The target is a DUF4919 domain-containing protein from Bacteroidota, possibly just one domain of it. Its site spans an exposed strand, from which an incoming strand can extend a sheet, and the helices and loops nearby. All structures and outcomes here come from a prediction model, and real binding may differ.

Target sequence: MKTLLLGCLLVLPVLAHAQRPQNPRLKHELDSLYVIDQLYREALVDPSKSRLRDSIAQARHFPPGRESQGLMNLMMQTDSSNATRVYALINRYGYPGKTLVGTPTNEAAFYVLQHSARIAQYLPLVERAAQQGELPFRLYAMMLDRHLMYTQQPQVYGTQGMTYTGGKSFIWPIKDPAHVNARRKKAGFDQTVEANAQRLGIEYQPLTLDQVKQLPGYQIPK

Starting binder, an 86-residue minibinder: MIEIVTNQDDDGIYIYVKPSDDNFTPEEAVDAIMKFFKEIFKKAGPDYREKMLKSFVNQMSQFNSFLPSDDNEKKMLAFLAELKKE

A model of the two together, with the target as the first chain:
Amino acid sequence: MKTLLLGCLLVLPVLAHAQRPQNPRLKHELDSLYVIDQLYREALVDPSKSRLRDSIAQARHFPPGRESQGLMNLMMQTDSSNATRVYALINRYGYPGKTLVGTPTNEAAFYVLQHSARIAQYLPLVERAAQQGELPFRLYAMMLDRHLMYTQQPQVYGTQGMTYTGGKSFIWPIKDPAHVNARRKKAGFDQTVEANAQRLGIEYQPLTLDQVKQLPGYQIPK
Amino acid sequence: MIEIVTNQDDDGIYIYVKPSDDNFTPEEAVDAIMKFFKEIFKKAGPDYREKMLKSFVNQMSQFNSFLPSDDNEKKMLAFLAELKKE
Repeated sequence: MKTLLLGCLLVLPVLAHAQRPQNPRLKHELDSLYVIDQLYREALVDPSKSRLRDSIAQARHFPPGRESQGLMNLMMQTDSSNATRVYALINRYGYPGKTLVGTPTNEAAFYVLQHSARIAQYLPLVERAAQQGELPFRLYAMMLDRHLMYTQQPQVYGTQGMTYTGGKSFIWPIKDPAHVNARRKKAGFDQTVEANAQRLGIEYQPLTLDQVKQLPGYQIPK
Repeated sequence: MIEIVTNQDDDGIYIYVKPSDDNFTPEEAVDAIMKFFKEIFKKAGPDYREKMLKSFVNQMSQFNSFLPSDDNEKKMLAFLAELKKE
């Protein structure tokens, strides 16, 4: 049983007075997409979720001894279906942000997009939504940095690290690294670039693009 | 030789296999990916390891959809069980 999702919705009303979403049906649909997405992933990777895994396998009639294979296939079908549905919802409503669906539901479409093949296509939409306060700016910042890394440009917020086969892990080059922690704070990150690197398992050393291109075995991700 | 590049962020780890002059099977690529992932996994902080596992499952599911193999799926699931013991 997954009990985590309802806790946020139970703390109404507070100082910020939780706003009613303009589109409760859209909110419900996105909450359902996110719950199902997390459910299958947790059933696969969390050893404490064995009862959940068994319940899904029974309900879906997975063959005995193939329960994990069945979950994997179901997760893949759900991921593809969720992405397609999020694309359709965005086409109809624009980014389903705080005004339409409230918090934290306003993050659901972002996480589906972040796992999709269409990151570059949706980056301008996510930027506008973040600038309007419709989702946390730090999420846009992470998507921007990933796009910049893939296009061989310095990142802005220091959110991306890289590792090569046989190479050391490093933080991708940062634009104006001396001031990155000020940009991070303004964007809503609660850790410095140094603390974040440690969390990722990376020893922080600021590098330039030229220094990265000189690393043994360096090649651009595609 | 199979060369791998990953990037890591708050959302997890993203894995790319570089083009190579050598021929290799999908099974060989999965073996290389799992070995490489384990090395990074050991260095990460405990809360980030959970995100790494979720992103690994997501990407290996997509990889298996491009190059389907029952053997790869079984190896990946056994690998996840080994990492969870840590």

The binder's first strand runs along target Gly161 to Thr165, while its second and third helices reach toward target Val45 and Met72. Each variant is made from, and compared with, the incumbent, the best design so far. Substitutions are always in the binder.

## Position 43

What does Lys43→Glu do in the first helix? The variant is predicted to bind far more weakly. Lys43 only grazes target Gly201, yet with glutamate the model finds no reliable pose. The charge reversal may matter, but so faint a contact does not explain the result.

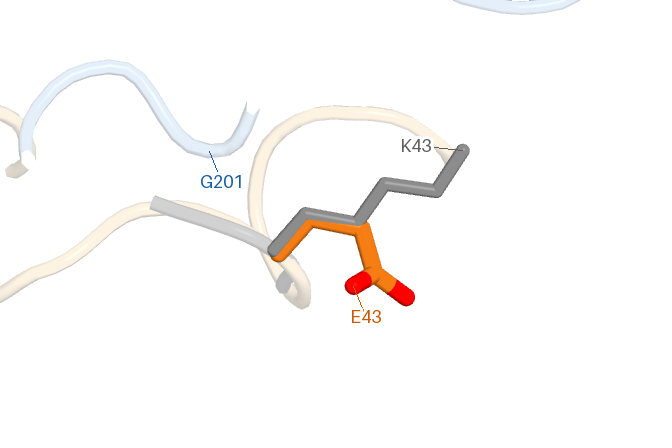
Lys43→Glu overlaid on the incumbent's pose near Gly201, with the old side chain gray, the new one orange and target residues blue. Only one of the repeated predictions is pictured each time, with dashes for its possible hydrogen bonds; only those that persist from model to model count as bonds in the text.

## Positions 3 and 14

How does Glu3→Leu fare with Tyr14→Gly? The pair ranks far worse and cannot be placed with confidence. Glu3 only brushes the target, whereas Tyr14, on the second strand, packs against and hydrogen-bonds to target Arg146. Glycine can do neither and tends to destabilize strands, a plausible but unisolated cause.

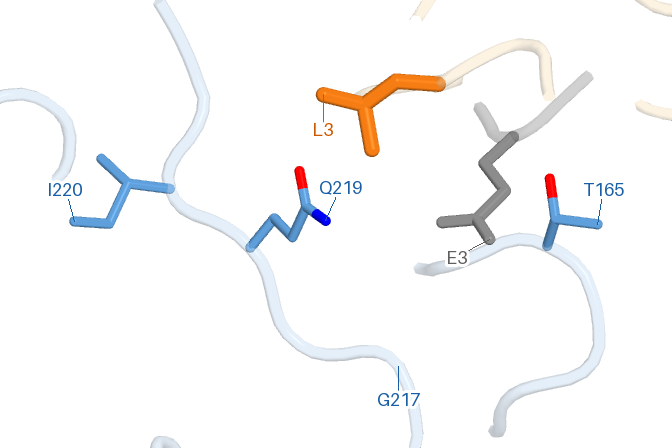
Glu3→Leu overlaid on the incumbent's pose near target Thr165, Gly217 and Gln219.

## Positions 5 and 7

What follows from Val5→Ile and Asn7→Glu in the first strand? Predicted affinity decreases sharply, and no dependable pose emerges. Val5 rests on target Met162, while Asn7 lies against target Met149 and Tyr150 and hydrogen-bonds to Tyr150 and Gln160. A charge may be costly in this partly nonpolar spot, though the larger isoleucine could also contribute.

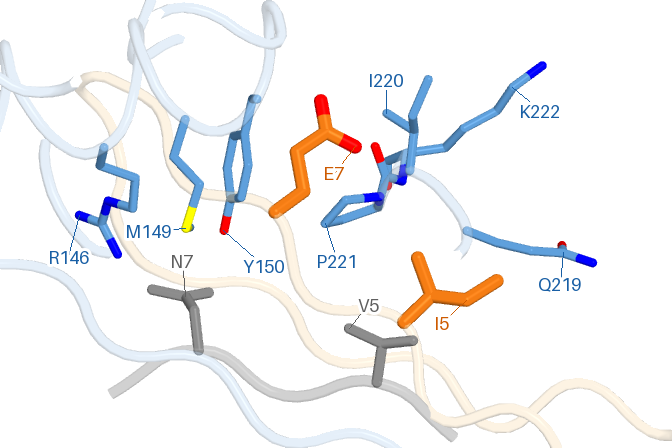
Asn7→Glu and Val5→Ile overlaid on the incumbent's pose near target Met149, Tyr150 and Pro221.

## Positions 9 and 45

What about Asp9→Glu with Gly45→Asn? This is expected to be a much weaker binder, with no convincing pose. Asp9 touches target Met142 and hydrogen-bonds to Gln160, and Gly45, in a loop, bonds backbone to backbone with target Arg199. Either lengthening the acid or restricting the loop could upset the fit.

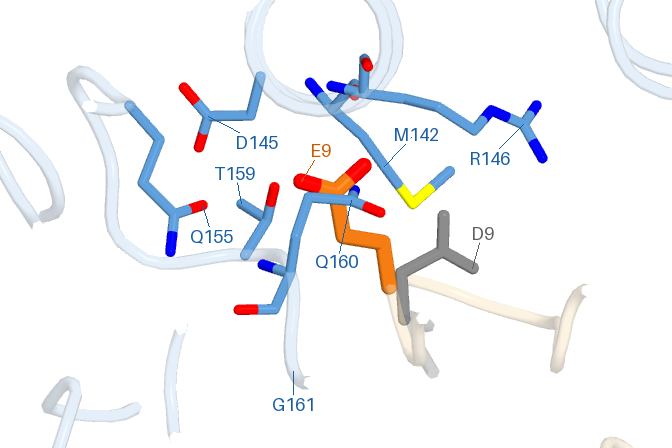
Asp9→Glu overlaid on the incumbent's pose near target Met142, Arg146 and Gln160.

## Positions 74 and 84

How does the third helix take Lys74→Thr and Lys84→Leu? The variant is far inferior by the score. Thr74 gives up a faint touch on target Gln69, and Leu84 keeps the lysine's contact with target Val45 but not Pro47. Binder Asp11 also leaves target Met142. These modest losses do not readily explain the drop.

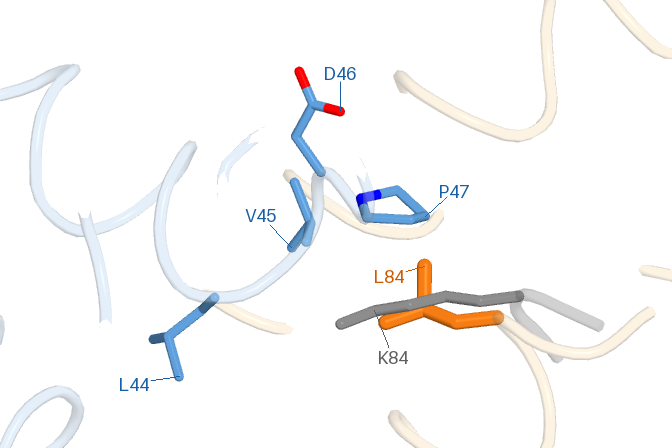
Lys84→Leu beside target Leu44, Val45 and Pro47.

## Position 14

What happens with Tyr14→Glu alone? It is predicted to bind much more weakly, and its pose is uncertain. Glutamate could in principle pair with target Arg146, but it lacks the ring that lies against that residue. Together with the glycine variant, this suggests the aromatic side chain supports the interface or the binder's fold.

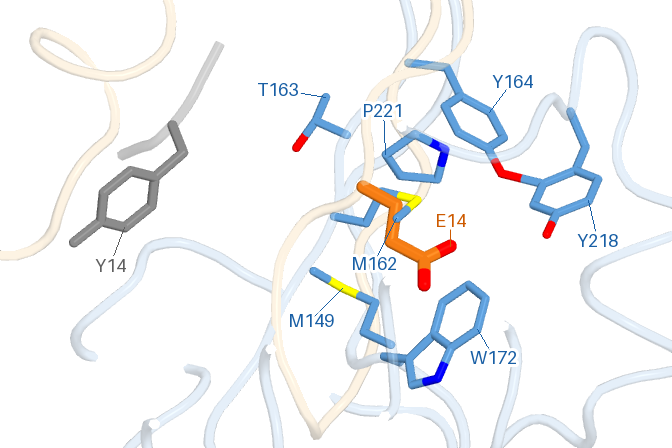
Tyr14→Glu overlaid on the incumbent's pose, with target Met149, Met162 and Tyr164.

## Positions 4 and 76

Where do Ile4→Val and Met76→Lys leave the design? It ranks worse. Val4 retains the backbone hydrogen bonds to target Thr165, and neither side chain at binder position 76 holds a lasting target contact. Binder Tyr16 loses its hydrogen bond to target Tyr150, while the third helix gains some packing, so the cause is unclear.

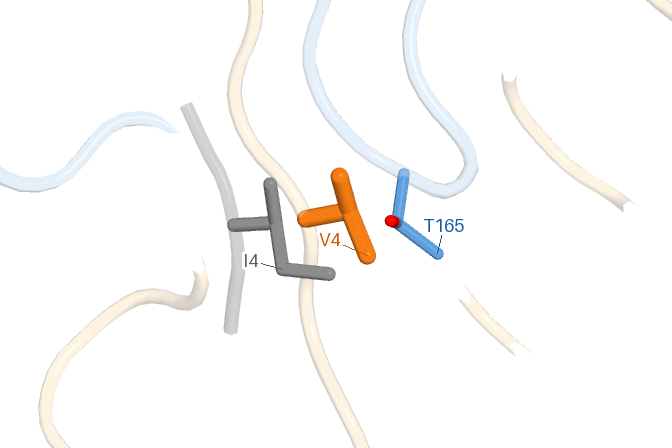
Ile4→Val beside target Thr165.

## Positions 43 and 54

What comes of Lys43→Leu with Lys54→Asp? Predicted affinity decreases steeply, and the model cannot settle on a pose. Both lysines merely skim the target, Lys54 from the second helix near target Arg41 and Glu42. Aspartate might repel Glu42, but this variant also removes Lys43, as the first one does.

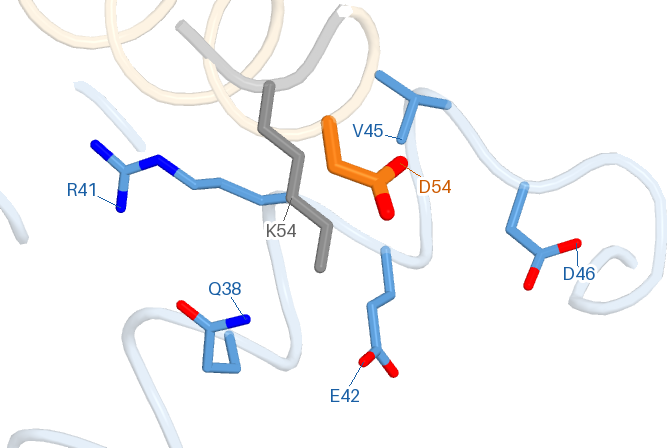
Lys54→Asp overlaid on the incumbent's pose near target Arg41, Glu42 and Val45.

## Positions 6 and 58

What is the effect of Thr6→Val and Asn58→Asp? The variant is predicted to bind more tightly and becomes the incumbent, carrying both forward. Val6 preserves the backbone pairing with target Thr163. In the second helix, Asp58 turns a hydrogen bond with target Arg41 into a salt bridge and packs against it. Charge pairing and valine's preference for strands could both help, despite binder Asn7 losing its bond to target Tyr150.

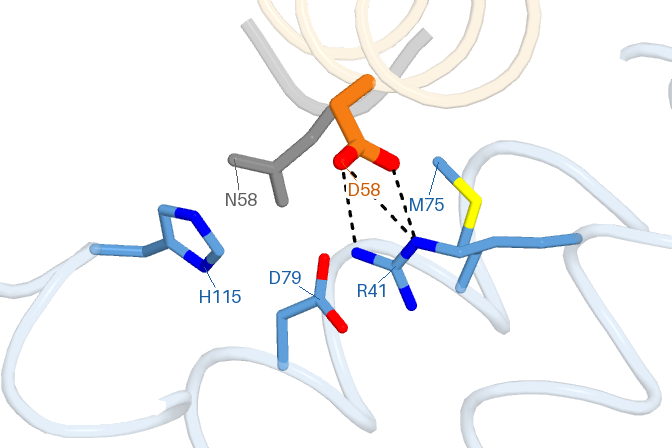
Asn58→Asp with target Arg41, Met75 and Asp79.

## Positions 4 and 61

How do Ile4→Asn and Ser61→Asp compare? They are expected to make a far weaker binder. Asn4 keeps the backbone bonds to target Thr165. Asp61, in a loop, adds target Met75 to the serine's contact with Met76, but sits close to target Asp79. Binder Lys74 also nears target Arg66. Like-charge repulsion may outweigh the added packing, though Asn4 is not ruled out.

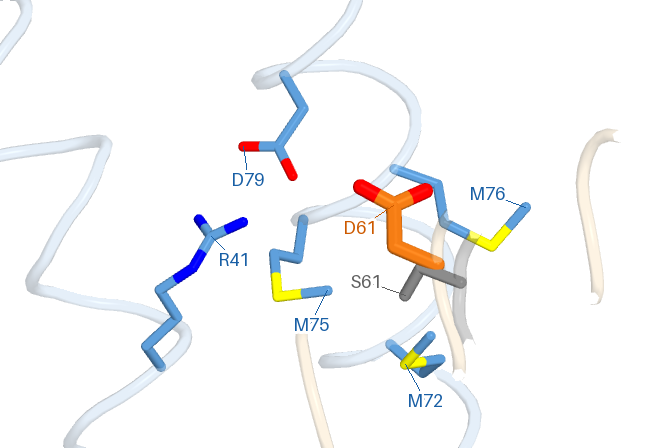
Ser61→Asp near target Met75, Met76 and Asp79, with the old binder overlaid on the new pose.

## Positions 2 and 81

What do Ile2→Val and Ala81→Ser bring? Predicted affinity is about the same, and neither is kept. Position 2 hardly reaches target Thr165 with either side chain. Ser81, in the third helix, loosens the alanine's contact with target Pro47, while binder Asp47 gains a salt bridge to target Arg199. These changes may be minor or may cancel.

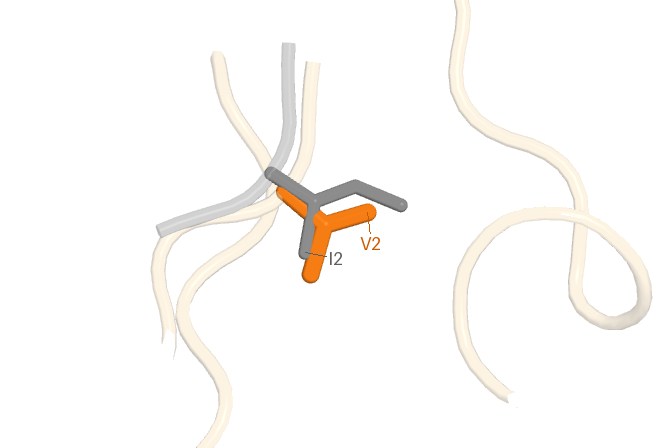
Ile2→Val, with no target residue near enough to be drawn.

## Positions 7 and 8

How does the first strand respond to Asn7→Phe and Gln8→Met? The variant is superior by the score and takes over as incumbent. Where Asn7 packs only on target Met149, Phe7 also reaches Tyr150, Met162 and Pro221. Met8 gives up hydrogen bonds to target Thr163 and Leu200, but still rests on Leu200 and pairs with the Gly161 backbone. A ring filling a nonpolar pocket is a likely explanation, though the two substitutions share the credit.

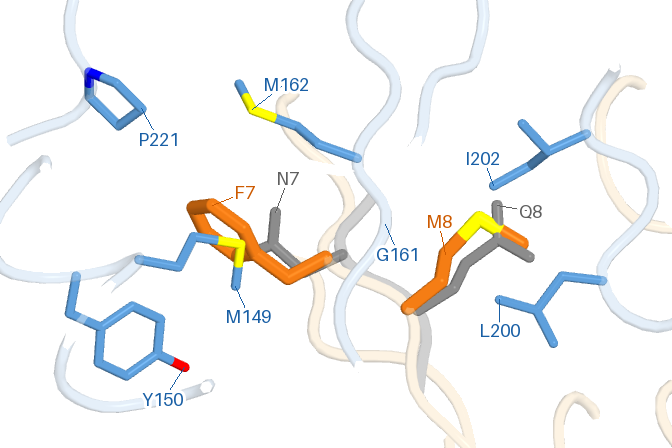
Gln8→Met and Asn7→Phe among target Met149, Tyr150, Met162, Leu200 and Pro221.

## Position 48

What does Tyr48→Gln do in the second helix? It ranks far worse. The tyrosine lies against target Arg199 and Leu200, whereas glutamine offers only a hydrogen bond to Arg199. The binder shifts, and its Ile4 and Val6 lose their backbone bonds to the target strand. The ring probably braces the pose that allows this pairing.

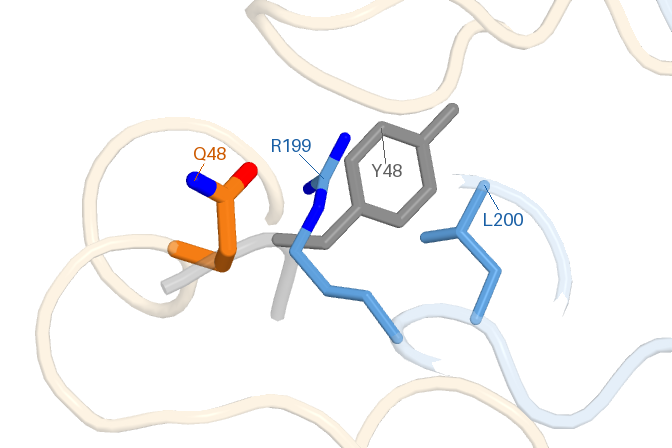
Tyr48→Gln beside target Arg199 and Leu200.

## Positions 3 and 40

What results from Glu3→Ala with Ile40→Lys? The design is predicted to bind far more weakly. Ala3 settles against target Gln219, which the glutamate only brushes. In the first helix, Lys40 loses the isoleucine's packing on target Thr163, and binder Val6 and Phe36 lose contacts with the same strand. Putting a charge into this nonpolar cluster seems the likelier cause.

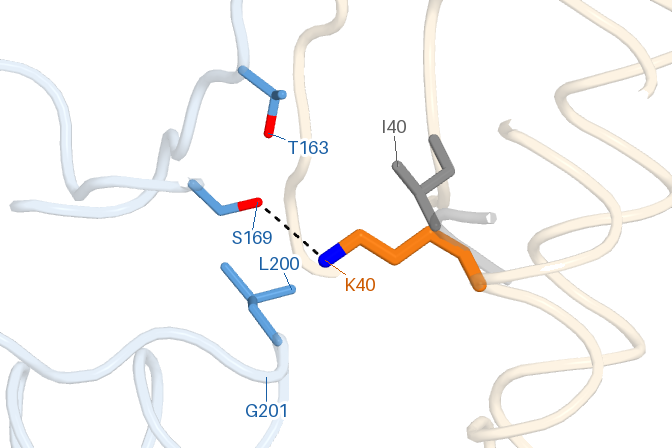
Ile40→Lys with target Thr163, Ser169, Leu200 and Gly201.

## Positions 4 and 51

How do Ile4→Pro and Lys51→Gln fare together? The variant is far inferior by the score. Gln51, in the second helix, trades a like-charge encounter with target Arg199 for a hydrogen bond. Pro4 is still modelled as bonded to target Thr165, although proline has no backbone NH and may strain a strand. Further off, binder Asp70 loses a salt bridge to target Arg66. Neither substitution can be singled out.

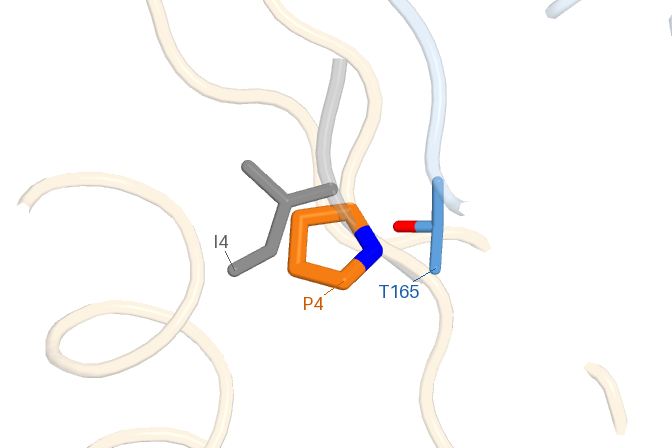
Ile4→Pro beside target Thr165.

## Position 73

What happens with Glu73→Leu in the third helix? Predicted affinity increases, making this the incumbent. Leucine forfeits a hydrogen bond to the backbone of target Gln69, but packs on Ser68 as well as Gln69 and Met72. Binder Met60 also meets target Met72, though Val57 and Asp58 lose some packing. A nonpolar side chain probably suits the methionine surface better than a charge does.

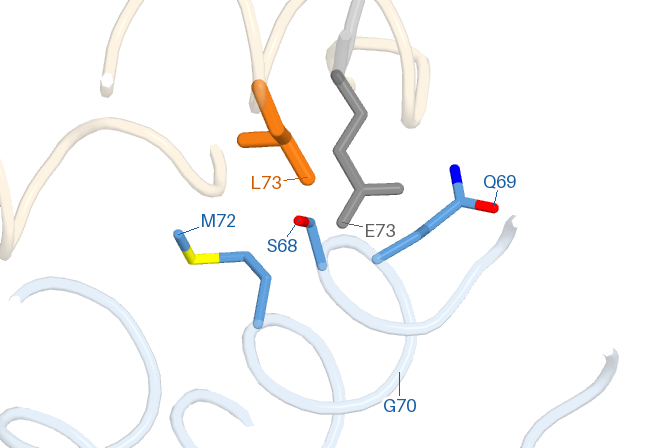
Glu73→Leu against target Ser68, Gln69 and Met72.

## Position 70

What does Asp70→Ser do in the same helix? It is expected to be a weaker binder, so aspartate stays. Asp70 touches target Arg66, Ser68 and Gln69 and hydrogen-bonds to the backbone of the last two, while serine keeps no stable contact. Binder Pro68 and Leu73 lose contacts there too, suggesting that the carboxylate anchors this region.

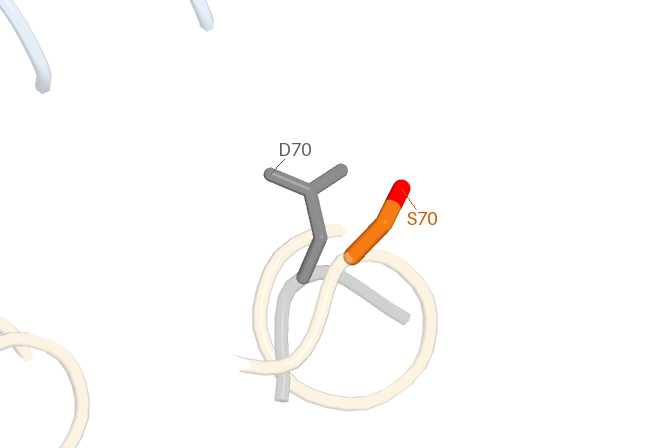
Asp70→Ser with the old binder overlaid on the new pose and no target residue near enough to be drawn.

## The resulting design

The best design carries Thr6→Val, Asn7→Phe, Gln8→Met, Asn58→Asp and Glu73→Leu. It ranks far better than the start, and its interface is predicted with confidence.

Final sequence: MIEIVVFMDDDGIYIYVKPSDDNFTPEEAVDAIMKFFKEIFKKAGPDYREKMLKSFVDQMSQFNSFLPSDDNLKKMLAFLAELKKE

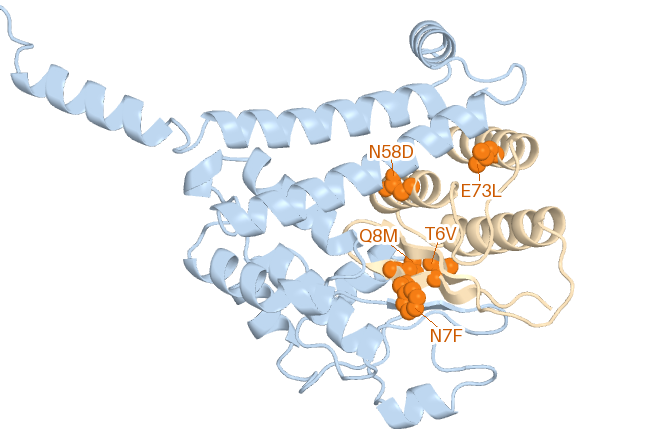
The final complex, with the target pale blue, the binder pale orange and the side chains that differ from the start as orange spheres.

## What the target wants

The predictions favor a binder whose positions 4, 6 and 8 pair through the backbone with target Thr165, Thr163 and Gly161. Around that strand they favor nonpolar side chains: Phe7 among target Met149, Tyr150, Met162 and Pro221, Met8 on target Leu200, and Phe36 and Ile40 over target Thr163. Tyr48 appears to brace the pose against target Arg199 and Leu200, and tyrosine is also preferred at binder position 14.

Along the helices, the predictions favor leucine at position 73 against target Met72, an acid at 58 facing target Arg41, and aspartate at 70 bonding to the backbone of target Ser68 and Gln69. Binder Asp9 and Asp10 add salt bridges to target Arg146 and Arg199.

They disfavor removing either tyrosine ring or putting glutamate at position 43. Less certainly, since these changes come in pairs, they also argue against charges at 7 or 40, an acid at 61 beside target Asp79, and replacing Ile4.